# Designing a minibinder against CinA

The target was the bacterial damage-inducible protein CinA.

Target sequence: MIDLIQEIGDNLKSQNMMISTAESLTGGLLSSKFCEIPGSSEWFAGGMICYKNEIKEMLGVEKSFIETNGVVNCKTAYALAKNIALKFNTEIGVSLTGIAGPSTDLKNTPIGTVHIGFYSEEDSECRKFCFSGTRNQIREKSVKEAINMILNKIK

Starting binder: QLEFDKYELEDGIVTISLKSRKKGKRRITIDAPASHFTEEEKEMALEFAPEEYKEKLEELFNQ

Co-folded model of the target and the binder:
Amino acid sequence: MIDLIQEIGDNLKSQNMMISTAESLTGGLLSSKFCEIPGSSEWFAGGMICYKNEIKEMLGVEKSFIETNGVVNCKTAYALAKNIALKFNTEIGVSLTGIAGPSTDLKNTPIGTVHIGFYSEEDSECRKFCFSGTRNQIREKSVKEAINMILNKIK
Amino acid sequence: QLEFDKYELEDGIVTISLKSRKKGKRRITIDAPASHFTEEEKEMALEFAPEEYKEKLEELFNQ
């Protein structure tokens, strides 16, 4: 995993790009992995842990949308990724929202459902995954897939 | 305008990707067991799938 994160950093630096993060279920774990790399401030601007719905609202997810649809969906993931990039003035934003368990949300979304958003001015994607495992395994798998998704977009 | 980009079925996991016709603008990818697709996701997948995939997708979604 460290090799892949190093590759992200090398590619972002070579392209003069910065990345920012909006993390819900992962609680900052992706950002922490970025920070393990010496010199990561050259390509990683920072992020927000948008754990409660109020914080997602601060990142531009409308309250009425949350009340109707919840926060585990592609529209939320895309909005979080786009708005963190705009807020932090980075070329790339990445978001993670989902159900790590053992509890789920009011819509009874299956445990392990995770949406990962990627935003840049020229490209964006939302990917939905269904992971198995414990709460922490789901969080780690989410980070692994976010790293893979970032690499596929920037290489 | 969305168009079909990718379909894969491996070890019970369905991967479906749809993209904007405009280069690199927006993509939605679902990578989940067929049973985890919402009705809206099933409708979207079938609407945009190439004809050669529609029968297989219908079988998977009607299990």
């Amino acid at each position: 995993m460290i090799d892949l994160i190093q590759e992200i950093g090398d590619n972002l630096k070579s392209q003069n790009m910065m990345i920012s993060t909006a993390e819900s279920l992962t609680g900052g774990l992706l950002s922490s992995k970025f920070c393990e790399i010496p010199g990561s401030s050259e390509w990683f601007a920072g992020g927000m842990i948008c754990y409660k719905n109020e914080i997602k609202e601060m990142l531009g997810v409308e309250k009425s949308f949350i009340e109707t649809n919840g926060v585990v969906n592609c529209k939320t993931a895309y909005a979080l990724a786009k708005n963190i990039a705009l807020k932090f003035n980075t070329e790339i934003g990445v978001s993670l929202t989902g159900i790590a368990g053992p509890s789920t949300d009011l819509k009874n979304t299956p445990i392990g459902t995770v949406h990962i958003g990627f935003y840049s001015e020229e490209d964006s994607e939302c990917r939905k995954f269904c992971f198995s495992g414990t709460r922490n395994q789901i969080r780690e798998k989410s980070v692994k897939e976010a790293i893979n998704m970032i690499l596929n977009k920037i290489k | 305008q969305l168009e079909f980009d990718k379909y894969e079925l491996e070890d019970g996991i369905v991967t479906i990707s749809l993209k904007s016709r405009k280069k690199g603008k927006r993509r939605i990818t679902i990578d989940a067991p067929a049973s985890h697709f919402t009705e809206e996701e099933k409708e979207m997948a079938l609407e945009f799938a190439p004809e050669e995939y529609k029968e297989k997708l219908e079988e998977l979604f009607n299990q």

None of these binders was made or tested, and all structures and binding effects are computed predictions.

## Step 1: I16V, R26L, D31N

The starting binder had no reliable pose, so Ile16 in its second strand and Arg26 and Asp31 in its third had no assignable contacts. The triple variant was predicted to perform better against the target and became the parent.

Leu26 packed against the target's Tyr78, Ser124 and Glu125, while Asn31 hydrogen-bonded to target Lys128, backbone to backbone. Val16 made no lasting contact. The third strand apparently paired with a target strand, though no single mutation could be credited.

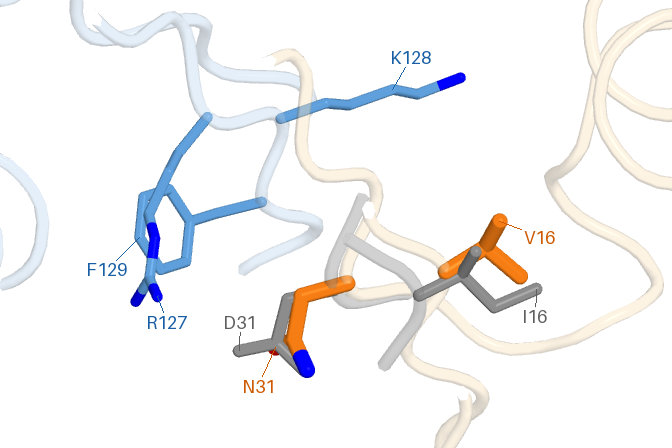
D31N and I16V with target Arg127, Lys128 and Phe129, showing old side chains in gray, new ones in orange and target residues in blue. These views use one predicted model apiece and draw its polar contacts as dashes; the text counts only contacts that most of the models share.

## Step 2: F37W, K56E

Neither Phe37, in a binder loop, nor Lys56, in the second helix, touched the target consistently. With both mutations, the predicted hold tightened, and both were kept.

Trp37 grazed target Lys128, and binder Ile30 now packed against the same lysine. Glu56 stayed off the interface. Which mutation helped was unclear.

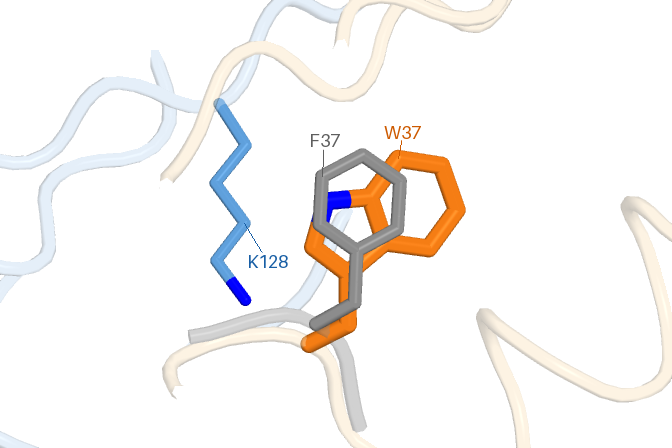
F37W with target Lys128.

## Step 3: L26G, N31R, E41M

Leu26 and Asn31 made the contacts from step 1, and Glu41, in the binder's first helix, packed against and salt-bridged target Lys128. With these mutations applied, predicted binding was greatly reduced, and the parent stayed.

No reliable pose remained. Glycine removed a packing side chain, methionine removed a negative charge, and arginine added a positive one near target Lys128. Any could have hurt.

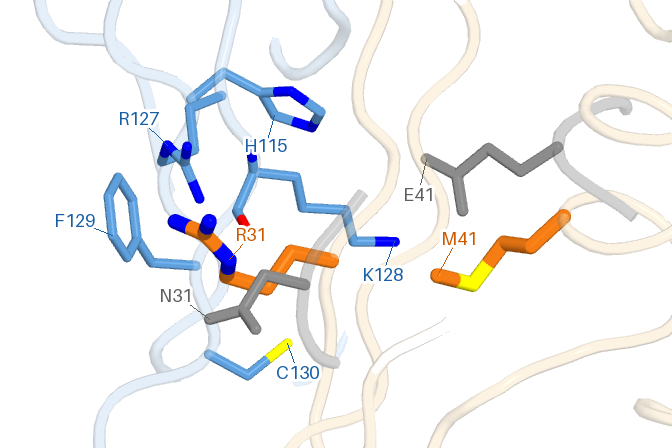
N31R and E41M laid onto the parent's pose, with target Arg127, Lys128 and Cys130.

## Step 4: T29W

Thr29, in the binder's third strand, hydrogen-bonded to target Glu125, packed on Arg127 and formed backbone bonds with Cys126 and Lys128. The mutation loosened the modelled grip sharply and was dropped.

Trp29 kept the backbone bonds and packing but lost the Glu125 bond, a possible cost in this parent. Binder Pro33 replaced Ala32 against target Cys130.

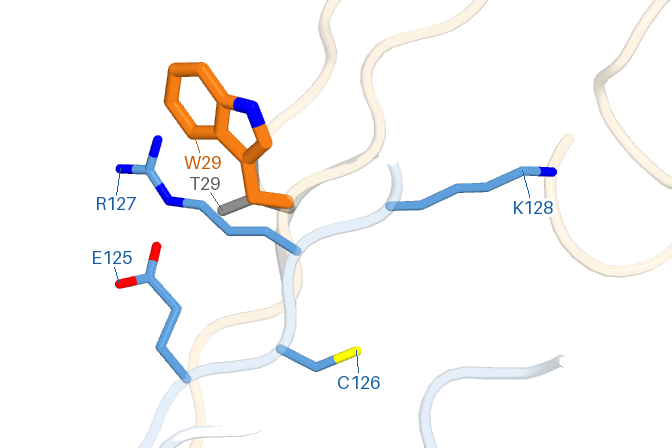
T29W with target Glu125 through Lys128.

## Step 5: T29W, S35K

The Thr29 mutation was paired with one at Ser35, a binder loop residue without stable target contacts. The pair was predicted to disfavor binding strongly and was discarded.

The variant had no dependable pose, so its contacts could not be assessed.

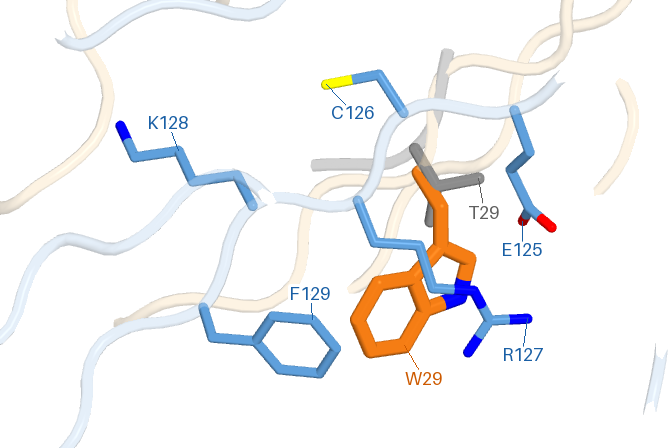
T29W with target Glu125 through Phe129.

## Step 6: L26R

This mutation restored the starting arginine where Leu26 lay against target Tyr78, Ser124 and Glu125. The variant performed worse than the parent in the prediction, so leucine stayed.

Arg26 packed only on Tyr78, and binder Lys6 sat near the like-charged target Arg127. Leucine's branched, nonpolar side chain probably fitted this patch better than a long, charged one.

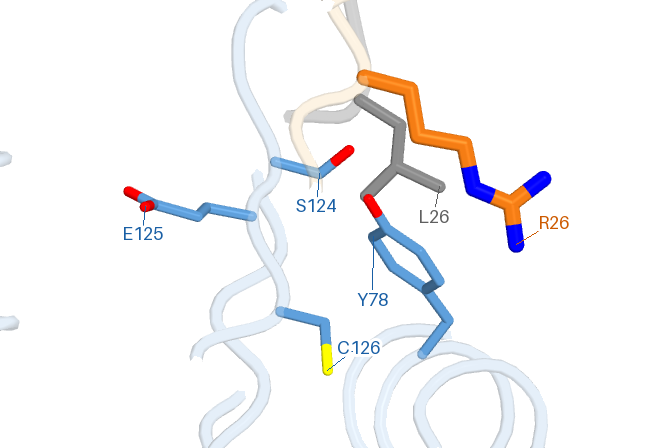
L26R with target Tyr78, Ser124 and Glu125.

## Step 7: T29W, L57I

Thr29, still bonded to target Glu125, was mutated along with Leu57, which had no regular target contact from the second helix. The computed hold loosened greatly, and neither mutation was kept.

No trustworthy pose emerged. As in step 5, the companion mutation did not rescue the tryptophan.

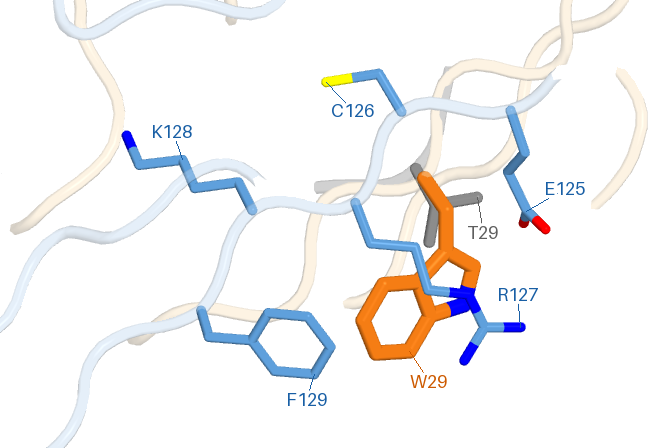
T29W with target Glu125 through Phe129.

## Step 8: D5E, K19L, T29W

Here Thr29, with the same contacts, was mutated alongside Asp5 and Lys19, which made no persistent target contact from the first and second strands. With all three applied, predicted binding was enhanced, and the variant became the parent.

Trp29 made the same contacts as in step 4, and binder Ala32 again left target Cys130. Glu5 and Leu19 stayed off the interface. However, binder Lys25 gained a backbone bond to target Glu122 and packing on Asp123, while binder Arg27 salt-bridged target Glu125.

The tryptophan's effect thus depended on its background. D5E, K19L or both may have adjusted the binder's sheet, letting the pairing extend.

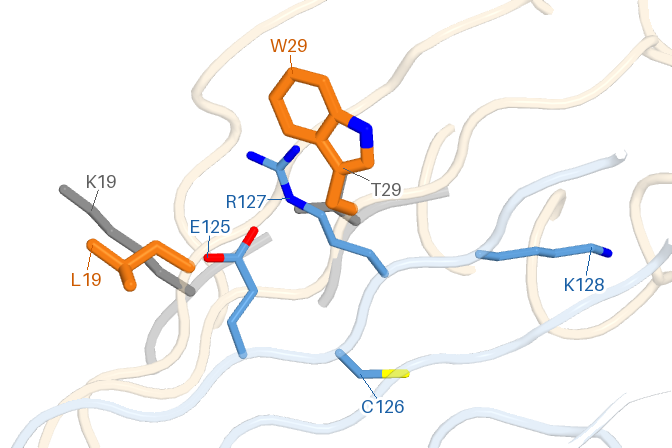
T29W and K19L with target Glu125 through Lys128.

## Step 9: E10K

Glu10, in the binder's first strand, had no stable target contact. Reversing its charge tightened the predicted grip, and the mutation was carried forward.

Lys10 had no such contact either, leaving the gain unexplained.

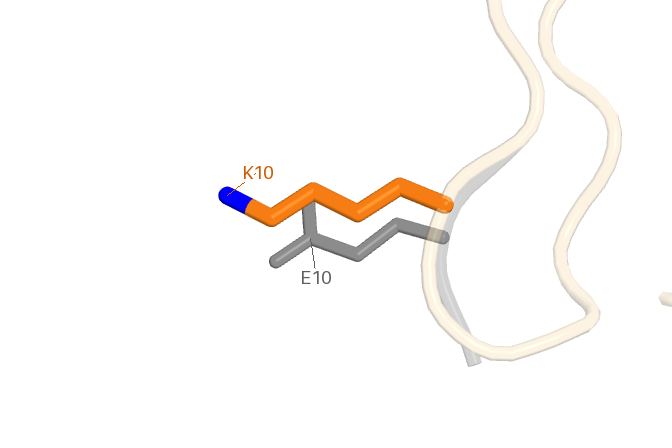
E10K, with no target residue close enough to be drawn.

## Step 10: L26Y, R27V, E41K

Leu26 occupied the target's Tyr78 patch, and Glu41 paired with target Lys128. Arg27 formed backbone bonds with target Ser124 and Cys126, packed on Glu125 and lay near the like-charged Lys153. Together, the mutations strongly disfavored modelled binding and were rejected.

The pose became uncertain. Lys41 would be expected to repel target Lys128, but the bulkier Tyr26 or shorter Val27 could also have contributed.

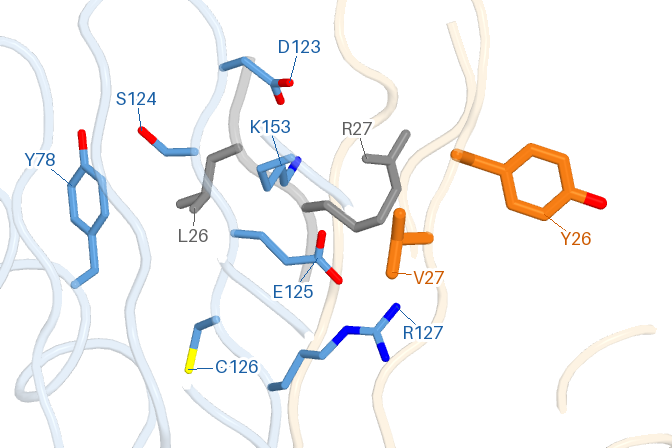
L26Y and R27V laid onto the parent's pose, with target Tyr78, Glu125 and Lys153.

## Step 11: W37F

Trp37 only brushed target Lys128, and this mutation returned it to phenylalanine. The variant was predicted to outperform the parent and replaced it.

Phe37 brushed the same lysine, so contacts did not explain the difference. In hindsight, step 2 may have owed more to K56E, although the background had since changed.

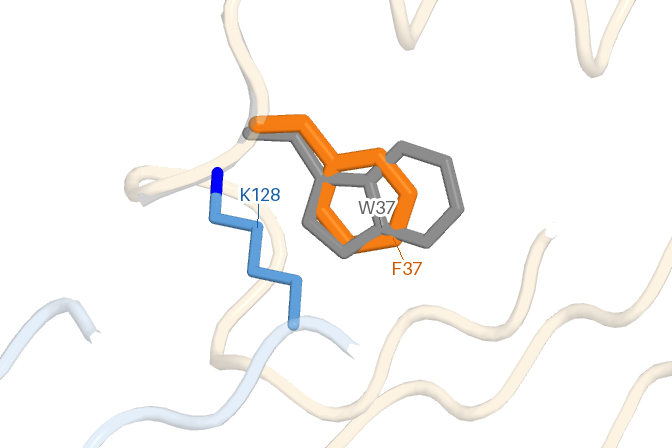
W37F with target Lys128.

## Step 12: I28N

Ile28, in the binder's third strand, packed on Cys74 in a target helix. With I28N, the predicted hold weakened greatly, and isoleucine was retained.

Asn28 still reached Cys74, so touching was not enough. Burying a polar amide against a nonpolar cysteine was probably costly, and asparagine also suits strands less well.

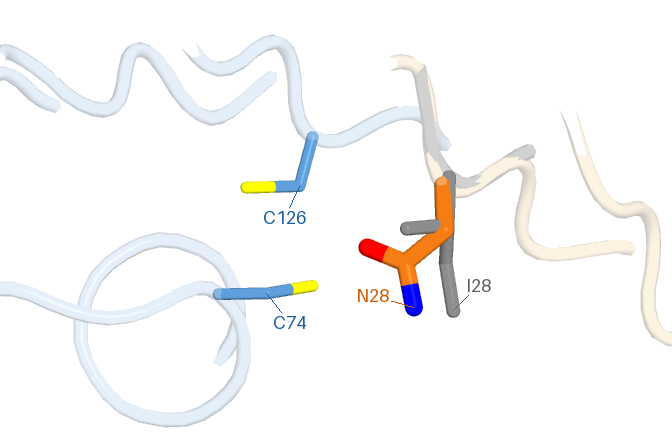
I28N with target Cys74 and Cys126.

## Step 13: N31Q, A45V

Asn31 had a backbone bond to target Lys128, whereas Ala45, in the first helix, had no lasting target contact. With both mutations applied, computed binding was enhanced, giving a new parent.

Gln31 bonded to the backbones of both Lys128 and Cys130 on the target, while Val45 stayed away. Longer strand pairing was a plausible reason, though either mutation could have promoted it.

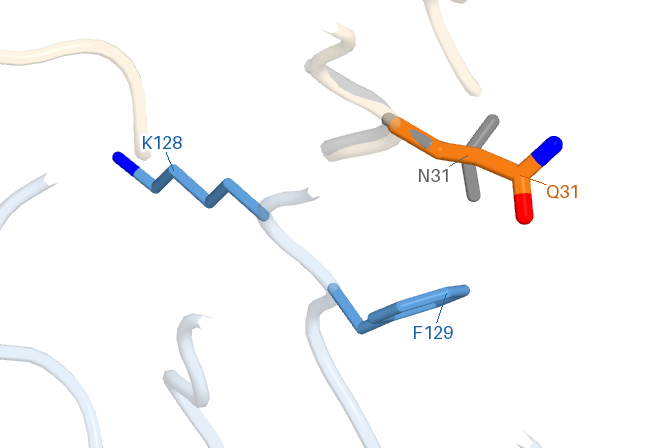
N31Q with target Lys128 and Phe129.

## Step 14: L26I, R27M, E40Q

Leu26 packed at target Tyr78, Arg27 salt-bridged target Glu125, and Glu40, in the first helix, lightly touched target Asn69. These mutations loosened the predicted grip severely and were not kept.

Ile26 only skimmed Tyr78 and Ser124. Met27 retained the backbone bonds and packing but not the salt bridge. Gln40 lost its contact, and binder Ile28 came off target Cys74. The combined losses likely explained the decline.

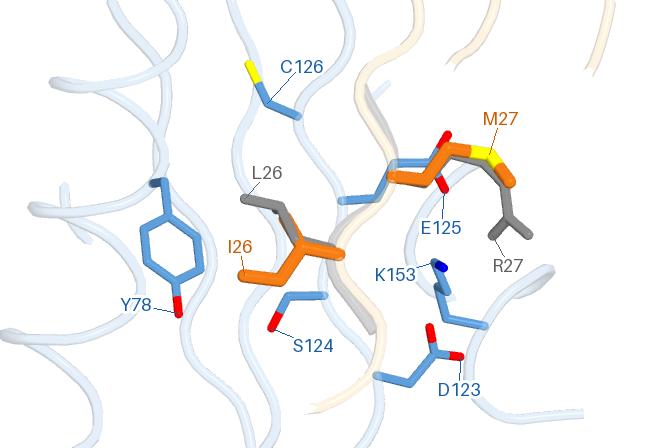
R27M and L26I with target Tyr78, Ser124 and Glu125.

## Step 15: L26I, E41N

Leu26 still rested on the target's Tyr78 patch, and Glu41 on target Lys128. Mutating both was predicted to disfavor binding heavily, so the parent stood.

No credible pose was found. Isoleucine branches closer to the backbone than leucine and may have fitted poorly, while neutral asparagine could not form a salt bridge.

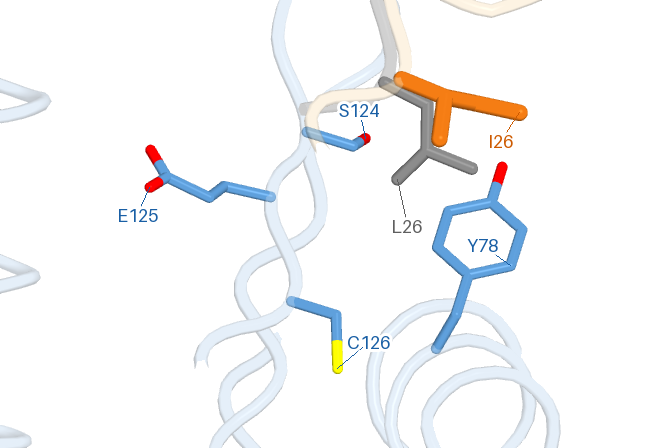
L26I laid onto the parent's pose, with target Tyr78, Ser124 and Glu125.

## Step 16: L26E, E41Q

The same two residues, with the same contacts, were replaced differently. This variant performed far worse than the parent in the model and was set aside.

Glu26 made only faint contact with target Ser124, perhaps repelled by Glu125. Gln41 hydrogen-bonded to target Lys128 but lacked the charge pairing. The two effects could not be separated.

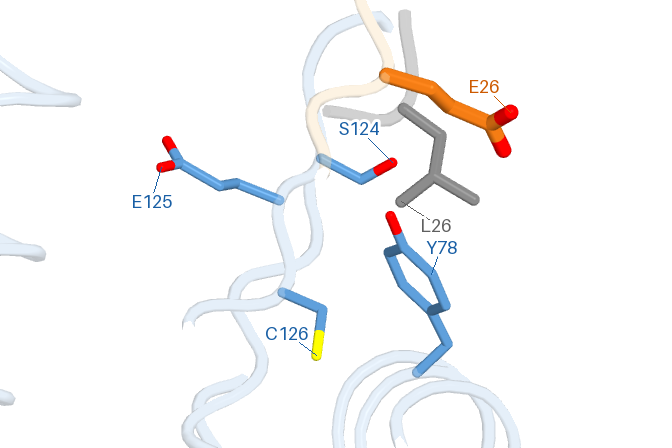
L26E with target Tyr78, Ser124 and Glu125.

## Step 17: K25T, L26T, E41Y

Leu26 and Glu41 were mutated together with Lys25, which packed on target Asp123 and made backbone bonds to Glu122 and Ser124. The predicted hold loosened drastically, and the parent was retained.

The variant had no well-defined pose. The shorter threonines probably offered less packing, and tyrosine lacked glutamate's charge.

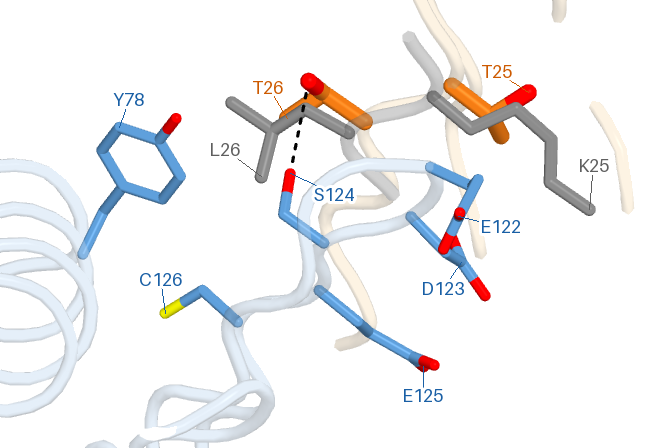
K25T and L26T with target Tyr78 and Glu122 through Glu125.

## What CinA wants from a binder

The best design came from step 13. It carried D5E, E10K, I16V, K19L, R26L, T29W, D31Q, A45V and K56E, had a confidently modelled interface, and was predicted to bind far better than the start.

Final binder: QLEFEKYELKDGIVTVSLLSRKKGKLRIWIQAPASHFTEEEKEMVLEFAPEEYKEELEELFNQ

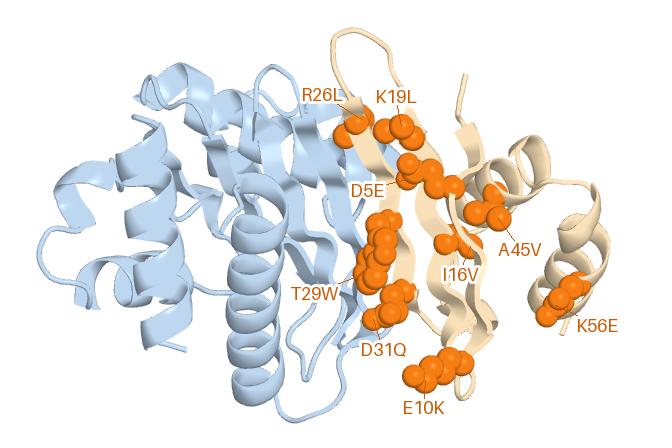
The final complex, with the target pale blue, the binder pale orange and side chains differing from the start as orange spheres.

The predictions favored strand pairing, with binder positions 25, 27, 29 and 31 bonding to the target backbone from Glu122 to Cys130. Between them, they favored nonpolar side chains: Leu26 on target Tyr78, Ile28 on Cys74 and Ile30 on Lys128. Binder Trp29 covered target Arg127 and Phe129, but was accepted only once D5E and K19L accompanied it. Binder Pro33 and His36 packed on target Cys130, with His36 also reaching Pro110 and Lys128.

The favored designs also matched charges, with binder Arg27 facing target Glu125 and binder Glu41 facing target Lys128. Neither was mutated alone, so their individual value remained an inference.

The predictions argued most directly against arginine at binder position 26 and asparagine at 28. Every variant that replaced Leu26 fared worse, and those also removing either salt bridge fared far worse.